# Side-chain replacements in a minibinder against a DUF234 protein

A tryptophan on a loop stands out from an otherwise largely helical site on this target, a DUF234 domain-containing protein from Actinomycetes. A 77-residue minibinder was modelled against that site. All the structures and effects described here came from computational prediction and assessment of the interface, not from measurement.

Target sequence: MLPQLDHHASLAWEEICRVYILHTAEGVSDVGRWWGQAPTGVDRRTEEREIDVVGINGNRTPLVFGMCKWTNNHVDFDDLNPLDRLAQHVKGSTGAEDRYLFSRNGFSERLRAYAANDERCHLVTPDDICERFA

Starting binder: MSIRVEERKSLEEFLRENPGAKIREAIYSDNGVAIVFAEEDDELYIVIEYRGELTEDQQAILDFLKRLEEAYRERRR

In silico complex, binder last:
Amino acid sequence: MLPQLDHHASLAWEEICRVYILHTAEGVSDVGRWWGQAPTGVDRRTEEREIDVVGINGNRTPLVFGMCKWTNNHVDFDDLNPLDRLAQHVKGSTGAEDRYLFSRNGFSERLRAYAANDERCHLVTPDDICERFA
Amino acid sequence: MSIRVEERKSLEEFLRENPGAKIREAIYSDNGVAIVFAEEDDELYIVIEYRGELTEDQQAILDFLKRLEEAYRERRR
């Protein structure tokens, strides 16, 4: 397989998702990526990790964290849980931020059920994005 | 915001035609595909330059970007 080519499409998807957040999420004035150190979970070391989407307000306070997938698989807790863990390491995070999961091909049934009961968990597909800009 | 997809156009050609545009992101691949996101005022330009074949994932994202542009234009009609 050609991982760099797969990464290329997913980077384009990420940028569209960031544009979506910039124009959709209340209070967000800028959007970008986050890179930082996060615990490995198996020792005291940290490793550099990335969050695809971080939306901030004018005071640089994070309001939105997002994870973007451009694959044939459904997004599930294997994607949400790491996002929530990484978000804890972003300066200024409180745990009250909106979480957005963007998926090319949708979400598992159990994740959809969870998001239906959590007003701060948003599941977004290409169709949703097209509808927002229509 | 309006969205415009400029397929098979070089970045240099685009910037000549749109000198006030600012690049948000430029993504290049080993197989010669470039996708560049640029903004000017309330317009988002997505400039796509390629020769040859796209991978399945690249074609899918291109198809989506074209749908996004069409959705915007339908609203304006």

The binder's second helix lay against target Trp70 and a hydrophobic surface including Trp13, Ile16, Ile129 and Phe133. Its strands covered the target helix bearing His8, Ala12 and Glu15. Each trial made one or more replacements in the reference, the best design up to that point, and was judged against it.

Trial 1. I27L was predicted to improve binding and became the reference. On the binder's second strand, Ile27 had rested against target His8, Leu11 and Ala12. Leucine gave up the packing against His8 but kept the rest, including a backbone hydrogen bond to that histidine. Branching farther from the backbone may have suited this patch, though no new contact explained the gain.

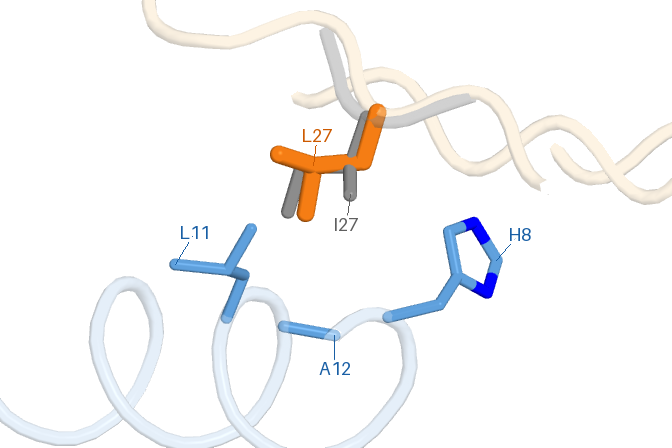
I27L is shown with the old side chain in gray, the new one in orange, and target His8, Leu11 and Ala12 in blue. These views use one predicted model apiece and draw its polar contacts as dashes; the text follows the consensus of the predictions, so the two can differ.

Trial 2. R67Y was expected to hurt and was dropped. Arg67, on the binder's second helix, had formed a salt bridge with target Asp127 and touched Cys130. Tyrosine kept only the Cys130 contact, and binder Asp57 lost its backbone hydrogen bond to target Trp70. A neutral ring probably could not make up for the charge pair.

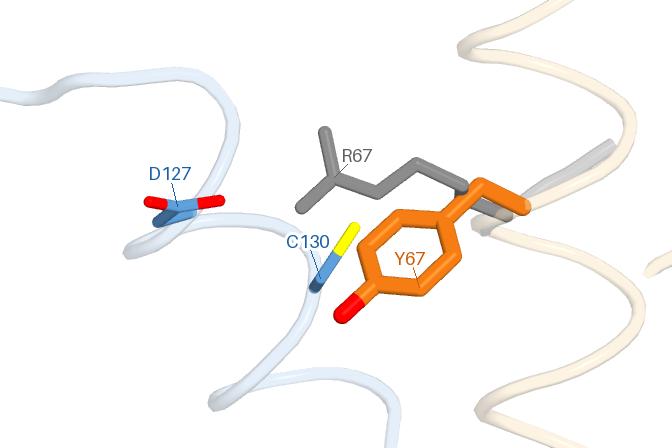
R67Y is shown beside target Asp127 and Cys130.

Trial 3. E25N+E39Y was expected to help, and both replacements were carried forward. On the second strand, binder Glu25 had paired with target Arg33 but also sat near the negative Glu15. Asparagine gave up the salt bridge and hydrogen-bonded to Glu15, while binder Tyr39, on the third strand, only grazed target Val19 and His23. Relief of charge repulsion was a plausible cause, although neither replacement was tested alone.

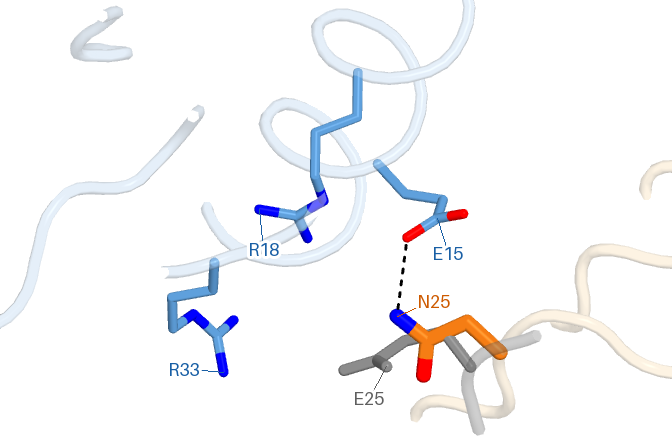
E25N appears with target Glu15, Arg18 and Arg33.

Trial 4. I3L+A60G left predicted binding about the same, so the reference stood. Leucine on the binder's first strand lost the contact Ile3 had made with target Phe133. In the second helix, glycine only brushed target Trp70, where alanine had packed. Neither contact seemed essential, though a new one between binder Ala71 and target Ala134 may have compensated.

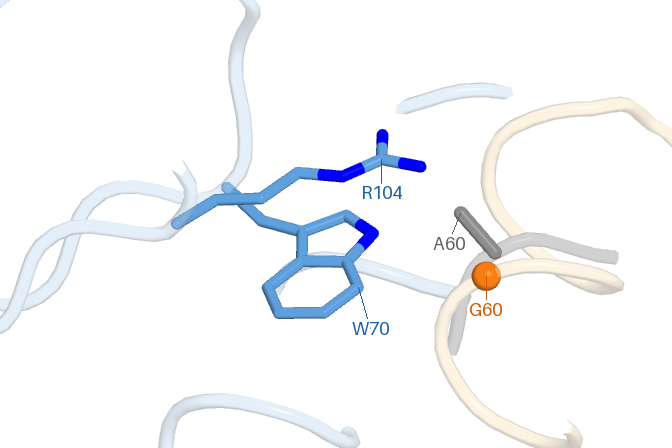
A60G is drawn with target Trp70 and Arg104.

Trial 5. I46L+L68Y+R75L was predicted to impair binding greatly and was discarded. Leu68, on the binder's second helix, had nestled against target Ile129, Cys130 and Phe133. Tyrosine lost Ile129, and binder Met1 and Ile3 came away from Phe133. Binder position 46 lost a faint touch on target Ile16, while position 75 stayed against target Ala134. A large ring with a polar tip may have fitted the hydrophobic patch poorly, but its effect was not isolated.

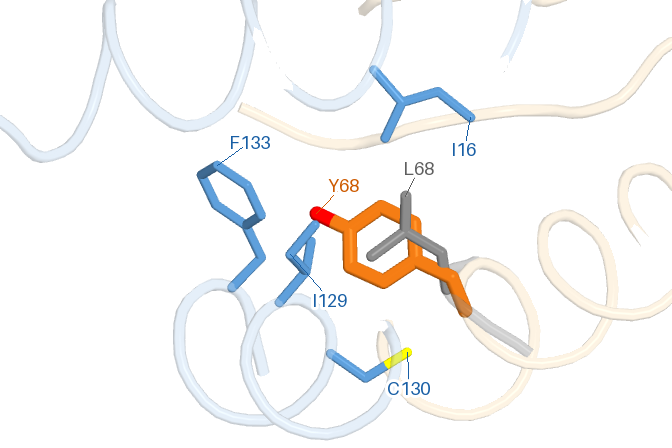
L68Y is shown among target Ile16, Ile129, Cys130 and Phe133.

Trial 6. D57Y was expected to hurt, leaving the reference unchanged. Asp57, early in the binder's second helix, had formed a salt bridge with target Arg104 despite lying near the negative Asp6. Tyrosine leaned on both and kept the backbone hydrogen bond to target Trp70. The salt bridge apparently mattered more than added packing or relief from repulsion.

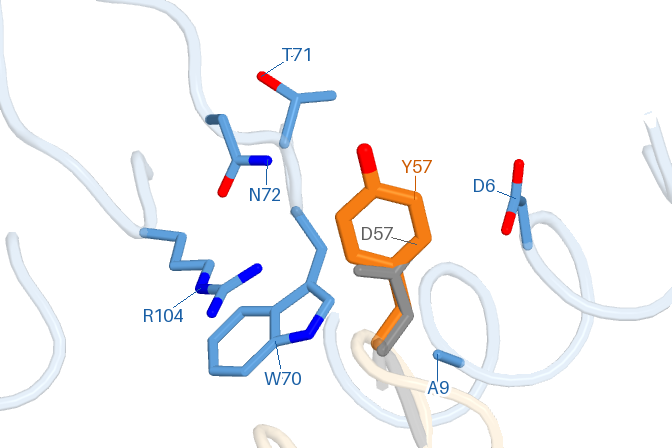
D57Y appears with target residues including Asp6, Trp70 and Arg104.

Trial 7. S29L+I61W severely impaired predicted binding and was not kept. In the binder's second helix, Ile61 had fitted against target Ala9, Trp13 and Trp70, and tryptophan exchanged Trp13 for Ala12. On the second strand, Leu29 met target His8 as serine had, but binder Leu27 and Val33 lost their backbone hydrogen bonds to it. Extra bulk at either position may have nudged the strands out of place.

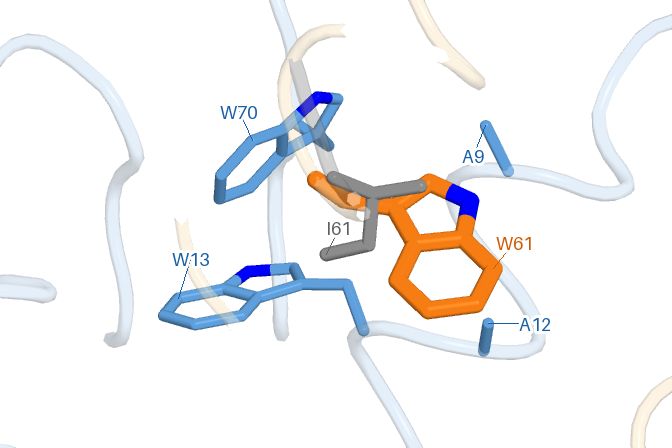
I61W is drawn with target Ala9, Ala12, Trp13 and Trp70.

Trial 8. F37Q+A60L+R67I was expected to hurt badly and was set aside. The variant could not be placed reliably on the target, so its contacts were unknown. Binder Phe37, on the third strand, had covered target Ala12, Glu15 and Ile16, while binder Ala60 had touched target Trp70 and binder Arg67 had paired with target Asp127. Removing an aromatic face and a salt bridge together may have been too much.

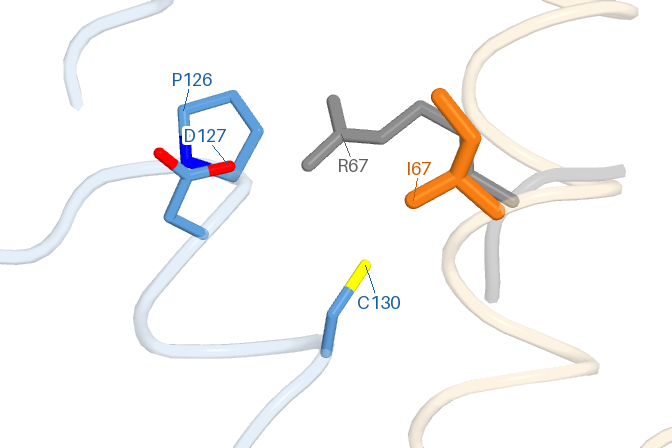
R67I is overlaid on the earlier design's pose, near target Pro126, Asp127 and Cys130.

Trial 9. F37V+Q58E+L68F was predicted to impair binding sharply, and the reference held. Binder Val37 reached target Glu15 but no longer Ala12 or Ile16. In the binder's second helix, Glu58 lost glutamine's hydrogen bond to target His8, and Phe68 traded target Cys130 for Ile16. Thinner hydrophobic cover, the missing bond and the larger ring could each have contributed.

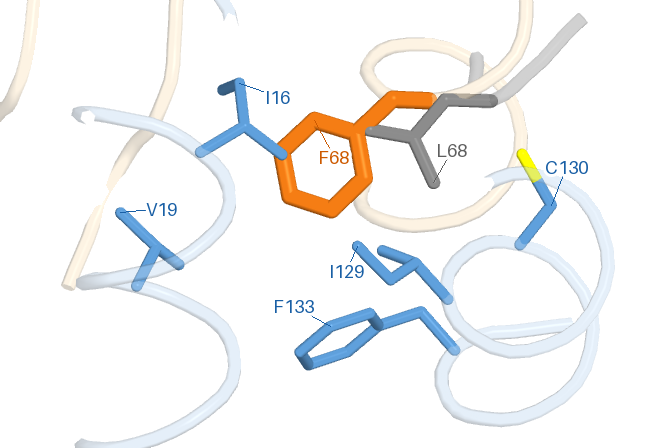
L68F is shown with target Ile16, Val19, Ile129, Cys130 and Phe133.

Trial 10. D57E made no clear difference to predicted binding and was not adopted. The binder's longer acid kept the salt bridge with target Arg104, hydrogen-bonded to Trp70 and no longer sat close to Asp6. Together with trial 6, this suggested that negative charge mattered more here than exact length.

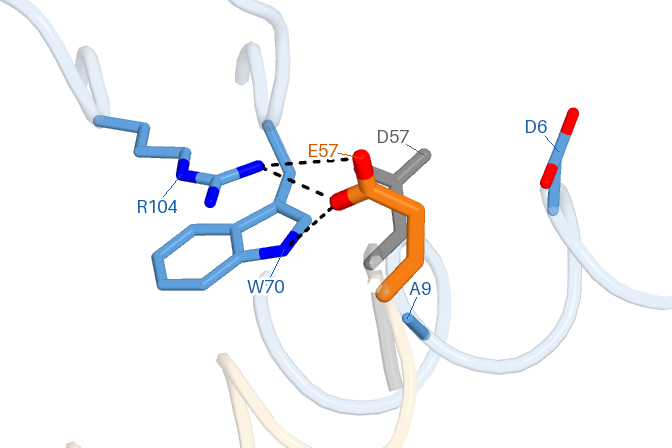
D57E appears beside target Asp6, Ala9, Trp70 and Arg104.

Trial 11. Y28L+F37G was expected to hurt greatly and was rejected. Binder position 28, on the second strand, went from skimming target His8 to making a backbone hydrogen bond with it. Glycine, having no side chain, lost all of Phe37's packing against target Ala12, Glu15 and Ile16. Uncovering that helix face was the likelier cause.

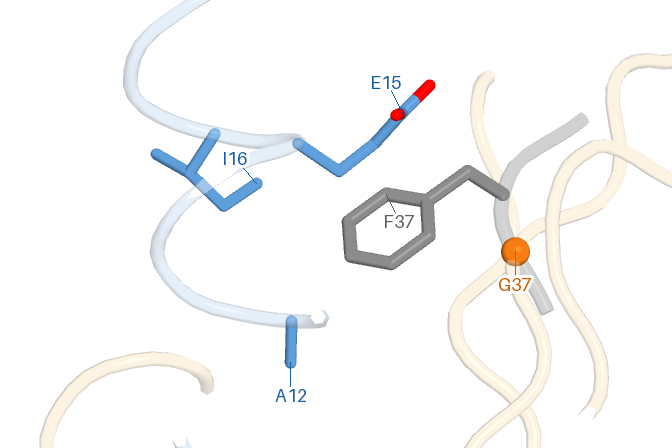
F37G is drawn with target Ala12, Glu15 and Ile16.

Trial 12. R24Y+L68E was predicted to impair binding severely and went no further. No dependable model of the complex emerged. The replacements removed the salt bridge from Arg24, on the binder's second strand, to target Glu15, and put an acid where leucine had met target Ile129, Cys130 and Phe133. Burying a charge there would probably be costly, though either change could have mattered.

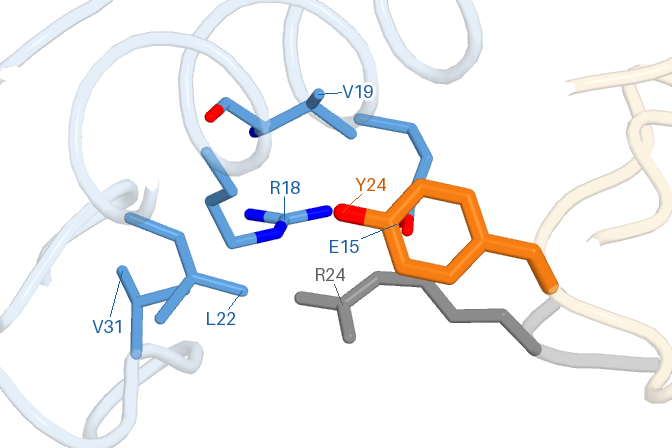
R24Y is overlaid on the earlier design's pose, with target residues including Glu15, Arg18 and Val19.

Trial 13. L27V+Y28R+S29A was expected to hurt a great deal, so the reference stayed. Along the binder's second strand, Val27 packed against target His8 and Leu11 but lost Ala12, Arg28 remained marginal, and Ala29 still met His8. Farther off, binder Asp57 lost its backbone hydrogen bond to target Trp70, and binder Ile61 left target Ala9. These modest shifts did not fully explain so large a drop.

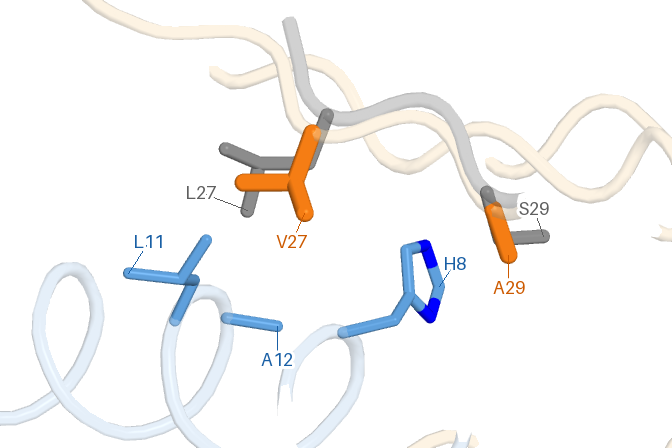
L27V+S29A is shown against target His8, Leu11 and Ala12.

Trial 14. R24N+R67M impaired predicted binding and was dropped. Binder Asn24 offered target Glu15 a hydrogen bond in place of arginine's salt bridge and packing. Binder Met67 scarcely reached target Asp127 and Cys130, both of which arginine had engaged. As in trial 2, the target's acids seemed to prefer positively charged partners.

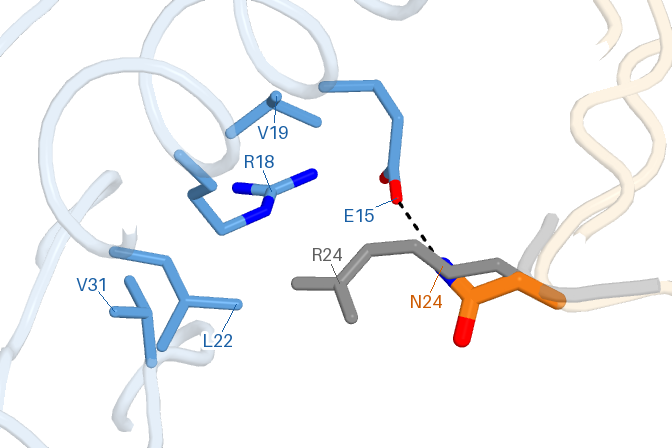
R24N appears with target residues including Glu15, Arg18 and Val19.

Trial 15. Y39E+A60M+Y72S was predicted to improve binding and became the reference. In the binder's second helix, Met60 lay against target Arg104, whereas alanine had touched Trp70, and Ser72 stayed at the fringe near target Phe133. Binder position 39 returned to glutamate, with no lasting contact. Elsewhere, binder Arg24 gained packing against target Val19, while binder Val33 lost its backbone hydrogen bond to target His8. Flexible methionine may have suited arginine's long side chain, but the credit could not be divided.

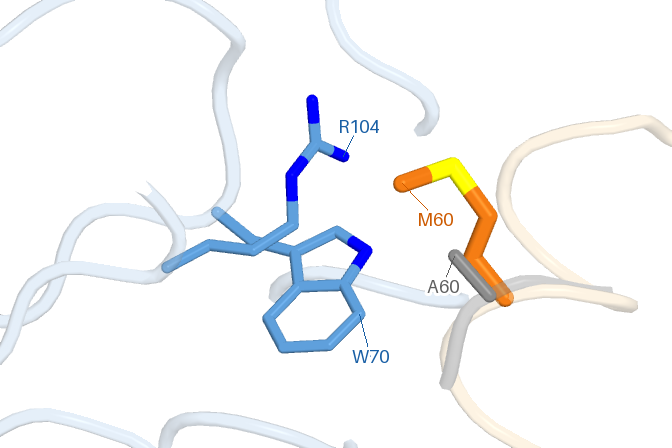
A60M is drawn beside target Trp70 and Arg104.

Trial 16. I3K+F37V was expected to hurt severely and was discarded. Binder Lys3 lost target Phe133, and binder Val37 kept target Glu15 and Ile16 but not Ala12. The hydrogen bonds from binder Asn25 and Leu27 to the target also vanished. Since losing Ile3's contact had been tolerated in trial 4, the smaller residue at 37 was the stronger suspect, although lysine's charge may have added to the cost.

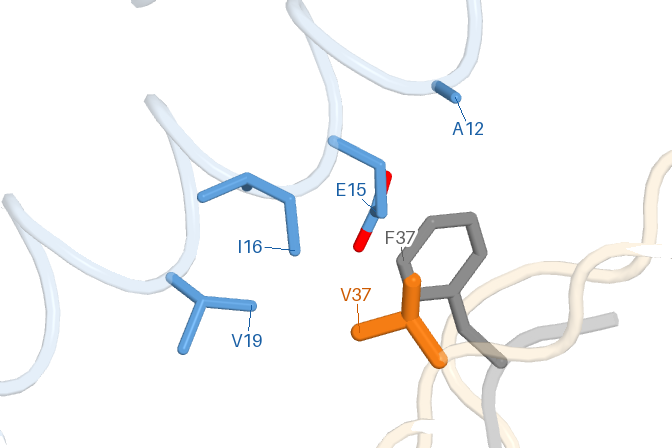
F37V is shown with target Ala12, Glu15, Ile16 and Val19.

Trial 17. M1Q+Y28S+M60P was predicted to impair binding greatly, and the reference remained. Gln1, at the binder's tip, stayed against target His23 and Phe133 and added a hydrogen bond to His23. Binder Ser28 still grazed target His8, and binder Pro60 still met target Arg104. The contacts did not explain the result. Proline, which lacks a backbone amide hydrogen, may have disturbed the second helix.

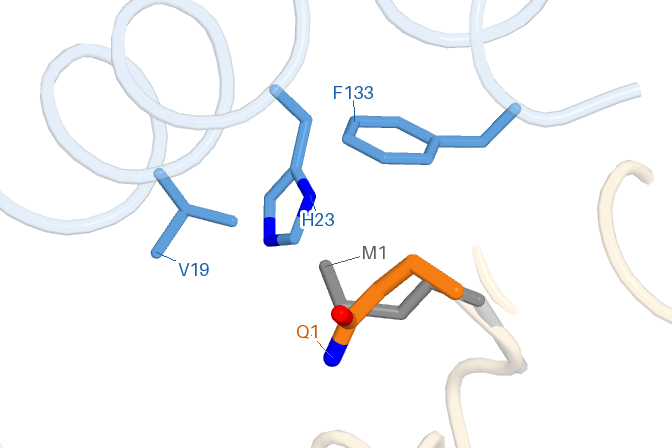
M1Q appears with target Val19, His23 and Phe133.

The best design overall came from trial 15. It differed from the start by E25N+I27L+A60M+Y72S and was predicted to bind far better, with a confidently modelled interface.

Final binder: MSIRVEERKSLEEFLRENPGAKIRNALYSDNGVAIVFAEEDDELYIVIEYRGELTEDQQMILDFLKRLEEASRERRR

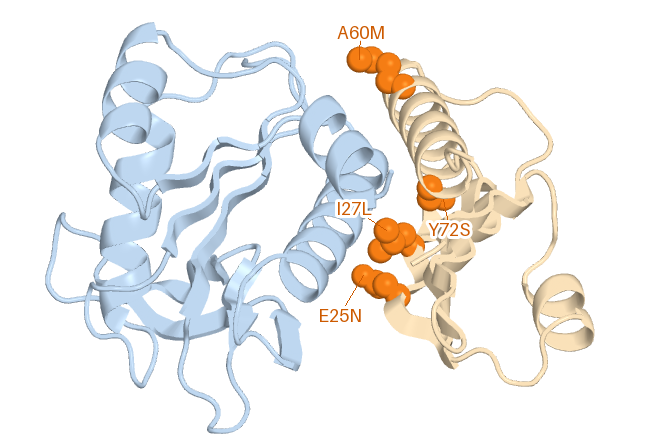
The whole final complex is shown with the target in pale blue, the binder in pale orange and the side chains that differ from the start as orange spheres.

Against this target, the predictions favored a closely fitted hydrophobic centre. Binder Phe37 covered target Ala12 and Ile16, while binder Ile61, Phe64 and Leu68 spanned the target surface from Trp70 to Phe133. Every variant that replaced Phe37, Ile61 or Leu68 fared far worse, though always alongside other replacements, and Phe64 was never varied. The pattern suggested keeping aromatic rings at 37 and 64 and medium aliphatic side chains at 61 and 68. Leucine was preferred to isoleucine at binder position 27, with its backbone bonded to target His8.

Around that centre, the predictions favored complementary polar partners: arginines at binder positions 24 and 67 for target Glu15 and Asp127, and either acid at 57 for target Arg104. A neutral amide at 25 and methionine at 60 each belonged to a favored combination. The predictions argued against giving up those salt bridges and, less directly, against shrinking position 37, adding bulk at 29 or 61, placing a ring or a charge at 68, and putting proline in the second helix.